# Fitting a nanobody to a bacterial sigma subunit

A single tyrosine is the only aromatic residue in this binding site. It sits on a helix among aliphatic and acidic side chains, with a short strand alongside. The target is a specialized sigma subunit of DNA-directed RNA polymerase from Pseudonocardiaceae, or possibly one domain of it, and the binder is a 121-residue nanobody. Nothing was tested in the lab: all structures and changes in binding are computed predictions.

Target: MSYTVDVSRADKVWHVHVVEIDRVTQARTLAEVPEMAIDLIYIMTGESDAALDVEVDLPETAAKHLAEARRLRRVESEARSAAATELREAAVELKRQGLSMRDLGDAIGVSHQRASQLTSGRT

Starting nanobody: QVQLVETGGGSVQAGDSLTLSCAASERTISDYSVGWYRQVPGKEREPVAALLPIGDVANYADSVEGRFTISRDNAKNTMYLRMSSLKPEDTAVYYCAAAERSRSGTLTTYWGQGTQVTVSS

Co-folded model of the target and the binder:
Amino acid sequence: MSYTVDVSRADKVWHVHVVEIDRVTQARTLAEVPEMAIDLIYIMTGESDAALDVEVDLPETAAKHLAEARRLRRVESEARSAAATELREAAVELKRQGLSMRDLGDAIGVSHQRASQLTSGRT
Amino acid sequence: QVQLVETGGGSVQAGDSLTLSCAASERTISDYSVGWYRQVPGKEREPVAALLPIGDVANYADSVEGRFTISRDNAKNTMYLRMSSLKPEDTAVYYCAAAERSRSGTLTTYWGQGTQVTVSS
Repeated sequence: MSYTVDVSRADKVWHVHVVEIDRVTQARTLAEVPEMAIDLIYIMTGESDAALDVEVDLPETAAKHLAEARRLRRVESEARSAAATELREAAVELKRQGLSMRDLGDAIGVSHQRASQLTSGRT
Repeated sequence: QVQLVETGGGSVQAGDSLTLSCAASERTISDYSVGWYRQVPGKEREPVAALLPIGDVANYADSVEGRFTISRDNAKNTMYLRMSSLKPEDTAVYYCAAAERSRSGTLTTYWGQGTQVTVSS
């Protein structure tokens, strides 16, 4: 049982619309939005501490850039994880071939301590 | 503490206008959310109109939209409800309310004692 709170910029304030009751208020900052919406719902329905689903309507160009930034961060995270997996597989194979931790670390570009972690942290 | 006192209630005929006043004392309520509620015996108290701070945005119950106007005069620490085109179903005890959000984030509501409005057909 949550209320949809649609938020958009209107000059120097944020316009706040609570959809299910079709009522509006304003906020000076995005941080104020939950309190303003909760107060509006309380005053118009008597429900205290309503659960909210806040949706901020950004300009289309800003929204597109934000979405692309988030996509790129996911790609970066996945690539970092994949690289760590490949590094571990390399370390495990070199240990199987009998390299010392010193030589193994030098071969794959990590410290002796890190090399030990990669070959002993396997499961 | 905030004390709220309603005035302006009375008996009128359908189609008449009436203005309710709610004077606040002890503290200034200019940055509070304020509103009017009404209650018919045997029913729950229902919202009629509210003003929220930051622009004094007014909200009305559907049953009174277009007929009632809420306002406040911060210099007099007083809020008003102008009721026009009154109908018998507007008959109720009318309460004013003011809500303060404390620095801790707690919402406290102060209520008036109520004033009777009776609309005869």

Numbering runs sequentially along each chain and follows no antibody scheme. In the starting model, the nanobody's CDR2 lay along the target's strand at Val24 to Gln26, while CDR3 met the helix at Glu35, Asp39 and that tyrosine, Tyr42. Framework residues reached the target's Arg23, Ile43 and Met44. A script chose the substitutions, making each mutant from the best design so far. Substituted residues are always the nanobody's.

1. The first mutant combined Ile54Val in CDR2 with Thr109Asp in CDR3. Ile54 had rested against the target's Gln26, Ala27, Arg28 and Met36, and Thr109 had hydrogen-bonded to Tyr42. Predicted affinity was higher, and both substitutions were kept. Val54 reached the same four residues, Asp109 held the hydrogen bond while also packing against Tyr42, and the nanobody's Leu52 picked up the target's Asp39. A carboxylate is a good acceptor for a tyrosine hydroxyl, which may have helped, but neither change was tested alone.

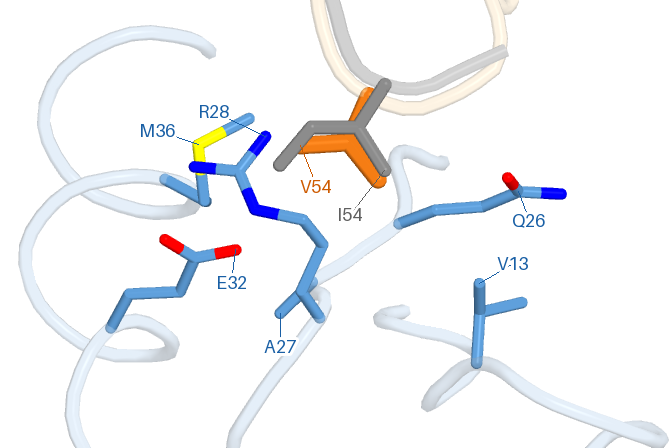
Ile54Val, with the old side chain in gray, the new one in orange and target residues, including Gln26, Ala27, Arg28 and Met36, in blue. In every panel, a dashed line is a polar contact in that particular model; the text counts only contacts that most of the models share.

2. Next came Asn59Val in CDR2 and Leu107Ile in CDR3. Asn59 had touched the target's Arg23 and Met44 and hydrogen-bonded to the backbone of Val24, while Leu107 lay against Tyr42. The modelled interaction got much weaker, and the nanobody could not be placed reliably. Valine's side chain cannot hydrogen-bond, so losing the link to the strand was a plausible cause, though this pair alone could not establish it.

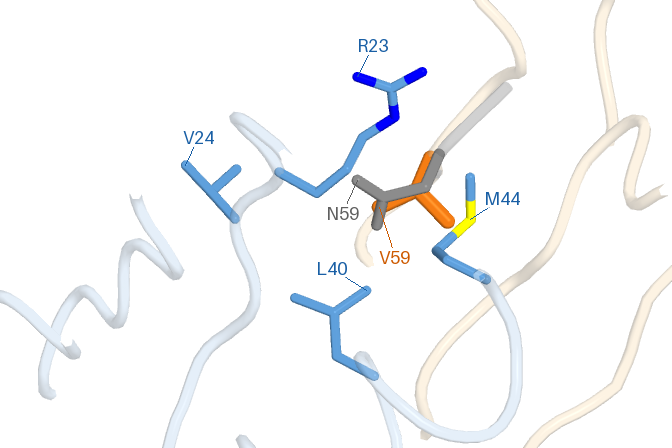
Asn59Val near the target's Arg23, Val24, Leu40 and Met44.

3. Ala99Val changed a CDR3 residue that had made no consistent contact with the target. The modelled interaction got stronger, and this became the best design so far. Val99 reached the target's Tyr42; elsewhere, the nanobody's Ala50 gained contact with Ile43 as Leu52 lost it. The two extra methyl groups probably filled space beside the aromatic ring.

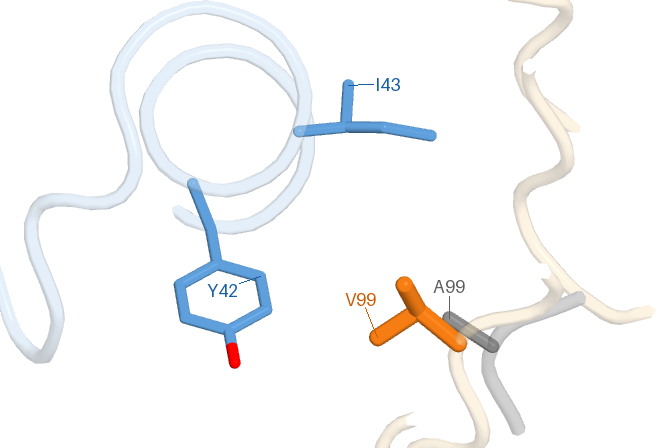
Ala99Val beside the target's Tyr42 and Ile43.

4. Val54Ala shortened the CDR2 side chain that lay across the target's Gln26, Ala27, Arg28 and Met36. Predicted affinity was lower, so valine stayed. Of those four partners, alanine retained only Gln26. A lone methyl group was apparently too small to cover the place where the strand turns into a loop.

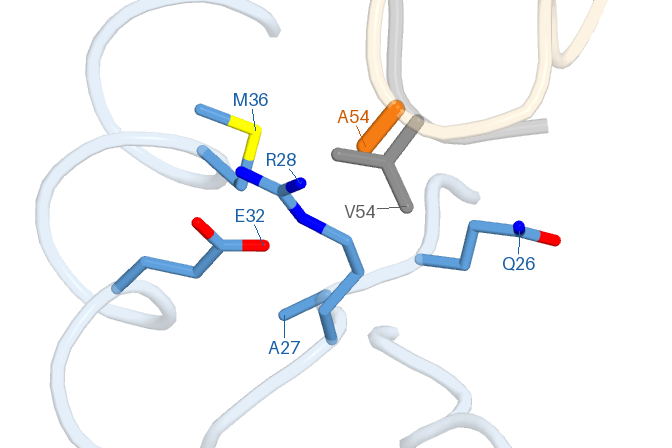
Val54Ala with the target's Gln26, Ala27, Arg28 and Met36.

5. Leu52Tyr and Val57Thr were made together in CDR2. Leu52 had contacted the target's Thr25, Asp39 and Leu40, and Val57 had lain along Val24, Thr25 and Gln26. This mutant had a far lower predicted affinity and was dropped. No dependable binding arrangement emerged. Tyrosine may have been too bulky for the space between strand and helix, or threonine too polar for its patch; the two effects could not be separated.

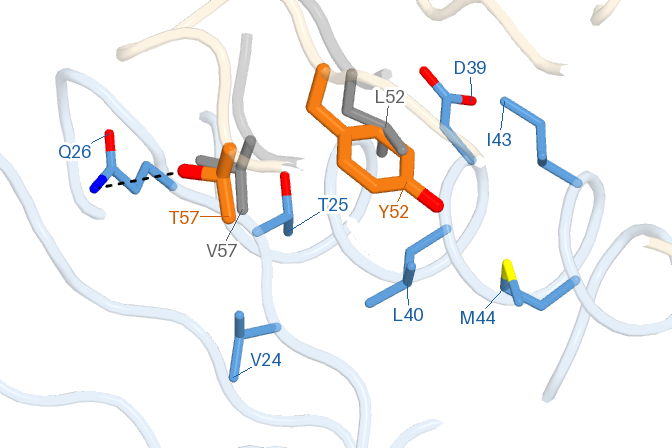
Leu52Tyr and Val57Thr near the target's Val24, Thr25, Gln26, Asp39 and Leu40.

6. Val34Met, in CDR1, replaced a residue that only grazed the target's Ile43. Predicted affinity came out higher, and methionine was carried forward. It made hardly any contact itself, but the nanobody's Ser33 now packed against and hydrogen-bonded to the target's Asp39, and framework Tyr37 packed against Ile43. The benefit seemed indirect, perhaps from a small shift in how neighboring residues were presented.

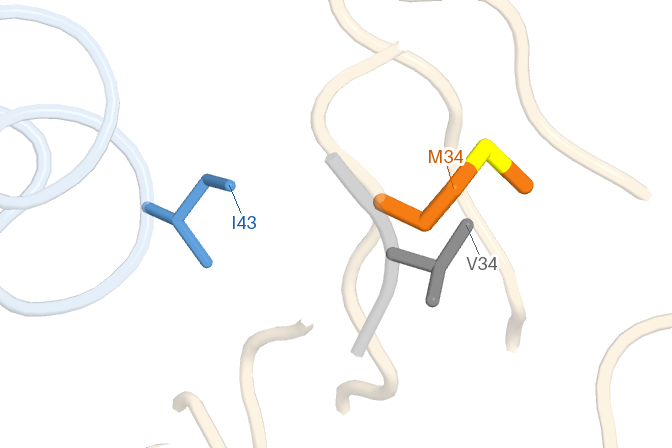
Val34Met and the target's Ile43.

7. This mutant paired Val54Ser with Leu107Phe. In the best design so far, Val54 touched the target's Gln26, Ala27 and Arg28, and Leu107 touched Ile38 and Tyr42. The modelled interaction became much weaker, and neither change was kept. Ser54 hydrogen-bonded to the backbone of Gln26 but lost the other two partners, while Phe107 added Asp39 and Ser48. The nanobody's Ser33 let go of Asp39, and Tyr37 stopped packing against Ile43. Lost packing at position 54 and crowding at 107 could both have contributed.

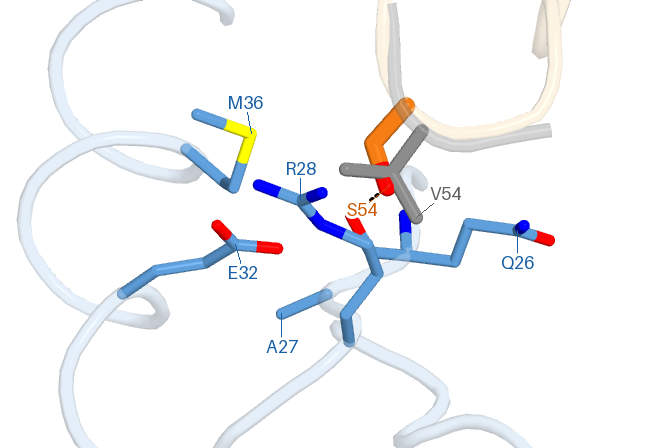
Val54Ser with the target's Gln26, Ala27 and Arg28.

8. Ser33Lys put a long, positive side chain in CDR1, where serine had hydrogen-bonded to the target's Asp39. Predicted affinity was far lower, and serine remained. Lysine did form a salt bridge with Asp39 and reached Ile43, but the nanobody's Tyr37 lost its packing on Ile43, and Ala50 lost both Ile43 and Met44. Making room for lysine probably pushed these surfaces apart, at a cost the charge pair could not repay.

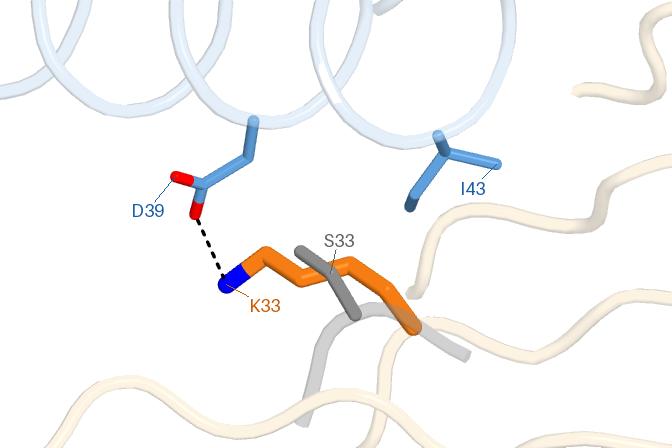
Ser33Lys beside the target's Asp39 and Ile43.

9. Leu107Arg introduced a charge where leucine had leaned on the target's Ile38 and Tyr42. Predicted affinity was about the same, so leucine stayed. Arginine gave up Ile38 but still packed against Tyr42, and hydrogen-bonded to both Tyr42 and Ser48. The nanobody's Arg101 traded its hydrogen bond to the Glu35 backbone for a salt bridge with the target's Asp49. Gains and losses appeared to cancel.

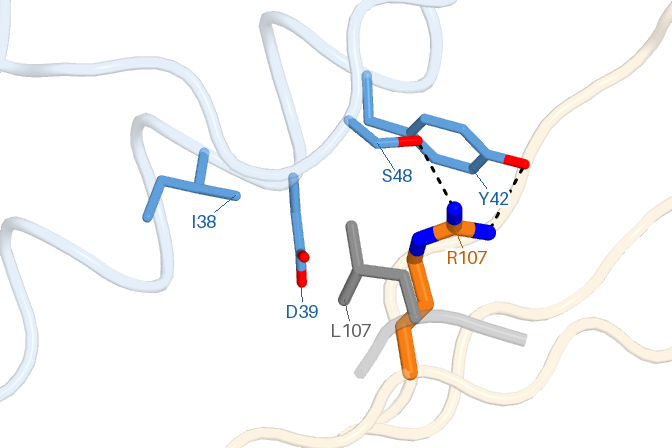
Leu107Arg with the target's Ile38, Asp39, Tyr42 and Ser48.

10. Ala50Leu enlarged a CDR2 residue that sat against the target's Ile43 and Met44. The result was a much weaker modelled interaction, and the mutant was set aside. Leucine touched the same two residues, while the nanobody's Ser33 lost Asp39 and Tyr37 lost its packing on Ile43. Alanine seemed to fill the available space already, so a larger group may have acted as a wedge despite its suitably hydrophobic character.

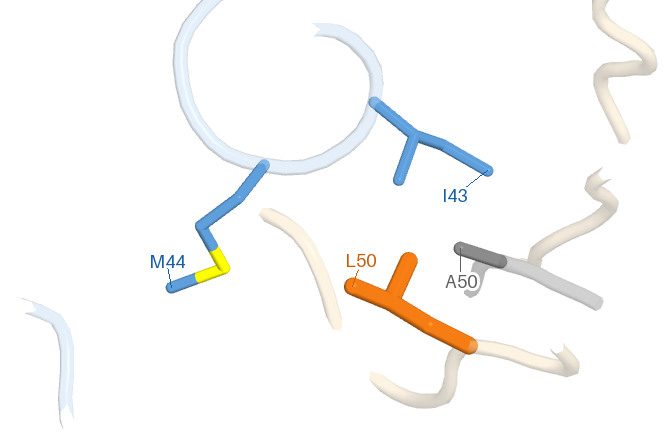
Ala50Leu against the target's Ile43 and Met44.

11. Leu107Ile returned on its own, replacing the leucine that touched the target's Ile38 and Tyr42. The modelled interaction was essentially unchanged, and the substitution was not adopted. Isoleucine kept Tyr42 and exchanged Ile38 for Ser48, apparently an even trade. This tolerance pointed to Asn59Val as the likelier problem in mutant 2, although the surrounding design had changed since then.

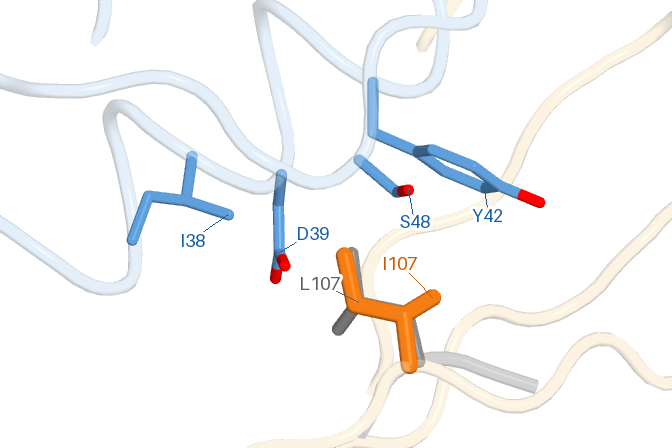
Leu107Ile among the target's Ile38, Asp39, Tyr42 and Ser48.

12. Val57Glu placed an acid where valine had packed along the target's Val24, Thr25 and Gln26. Predicted affinity was lower, and valine was retained. Glutamate only brushed those residues and His15, although the backbone of the nanobody's Gly55 gained a hydrogen bond to Gln26. A flexible, charged side chain probably covered the strand less well than a compact hydrophobic one.

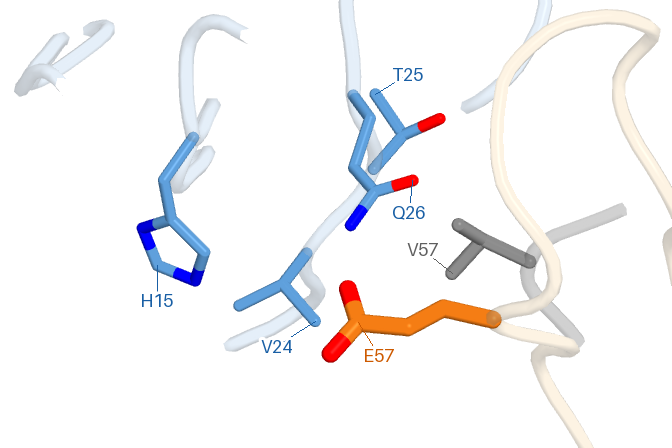
Val57Glu near the target's His15, Val24, Thr25 and Gln26.

13. Ala50Ile was combined with Asp109Ile. Ala50 had contacted the target's Ile43 and Met44, and Asp109 had both packed against and hydrogen-bonded to Tyr42. The modelled interaction got far weaker, and both were discarded. The isoleucines kept the packing partners, but the hydrogen bond to Tyr42 disappeared. So did the nanobody's Ser33 contacts with Asp39 and its Tyr37 packing on Ile43. That echoed Ala50Leu and suggested crowding again, though the missing bond at position 109 may have added to the loss.

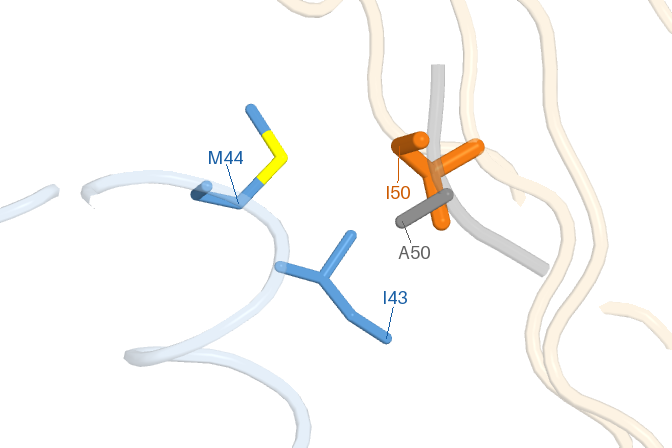
Ala50Ile against the target's Ile43 and Met44.

14. Val54Glu brought a negative charge to the position touching the target's Gln26, Ala27 and Arg28. Predicted affinity ended up much lower, leaving valine in place. Glutamate formed a salt bridge with Arg28 and reached Met36, but it lost Ala27 and came close to the target's negatively charged Glu32. The nanobody's Ser33 also lost Asp39, and Ala50 lost Met44. Repulsion and disturbed packing probably outweighed the new bridge.

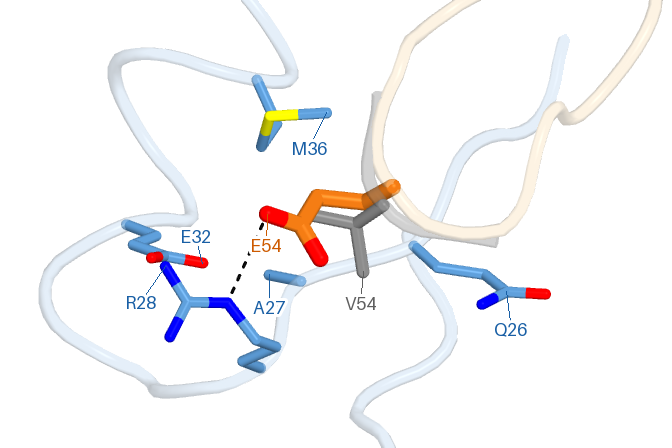
Val54Glu with the target's Gln26, Arg28, Glu32 and Met36.

15. Ser33Trp exchanged the serine bonded to the target's Asp39 for the largest amino acid. The modelled interaction was far weaker, so serine stayed. With no trustworthy placement of the nanobody, there were no new contacts to interpret. Together with the lysine result, this suggested that position 33 had little room for a large side chain.

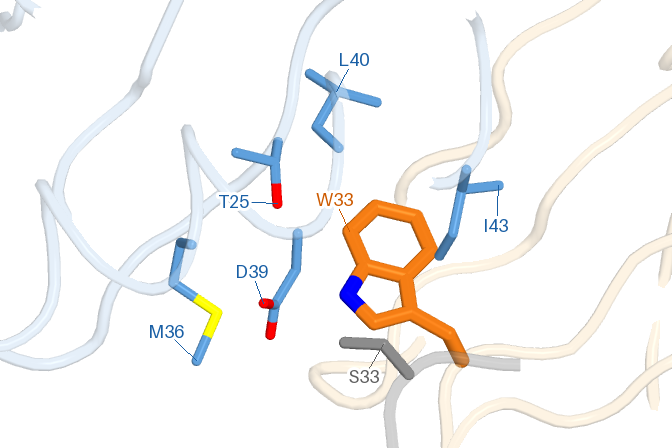
Ser33Trp near the target's Met36, Asp39, Leu40 and Ile43.

16. Leu107Phe was tried alone, in place of the leucine against the target's Ile38 and Tyr42. Predicted affinity was lower, and the mutant was not kept. Phenylalanine added Asp39 and Ser48 to those partners, but the nanobody's Ser33 lost Asp39 and Ala50 lost Met44. The rigid ring may have shifted the interface where isoleucine and flexible arginine could fit. The drop was smaller than in mutant 7, implying that Val54Ser had carried a cost of its own.

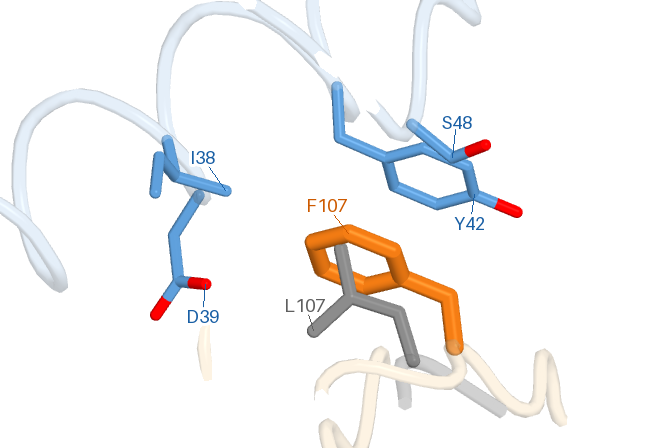
Leu107Phe among the target's Ile38, Asp39, Tyr42 and Ser48.

The best design overall was mutant 6, carrying Val34Met, Ile54Val, Ala99Val and Thr109Asp. Its predicted affinity was far higher than that of the starting nanobody, though confidence in the modelled interface was only moderate.

Final nanobody: QVQLVETGGGSVQAGDSLTLSCAASERTISDYSMGWYRQVPGKEREPVAALLPVGDVANYADSVEGRFTISRDNAKNTMYLRMSSLKPEDTAVYYCAAVERSRSGTLTDYWGQGTQVTVSS

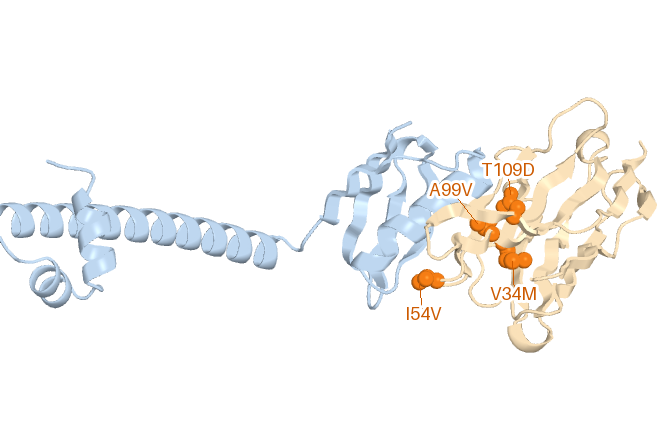
The final complex, with the target in pale blue, the nanobody in pale orange and side chains that differ from the start as orange spheres.

Along the target's helix, the predictions favored a close fit from modest side chains. The target's Tyr42 was surrounded by the nanobody's Val99, Leu107 and hydrogen-bonding Asp109, with isoleucine or arginine also tolerated at 107. The target's Ile43 and Met44 were best met by a small Ala50, alongside framework Tyr37 and Pro47. Its Asp39 paired with a small, polar Ser33 and a salt bridge from Arg101, and methionine at 34 appeared to support that arrangement indirectly.

Along the target's strand, the predictions favored compact hydrophobic residues at binder positions 54 and 57, with Asn59 and Tyr60 hydrogen-bonding to Val24 and Arg23. They argued against bulk at 33 or 50, phenylalanine at 107, glutamate at 54 or 57, and shrinking 54 below valine. New salt bridges and extra contacts did not pay in these models when the existing fit against the helix was lost.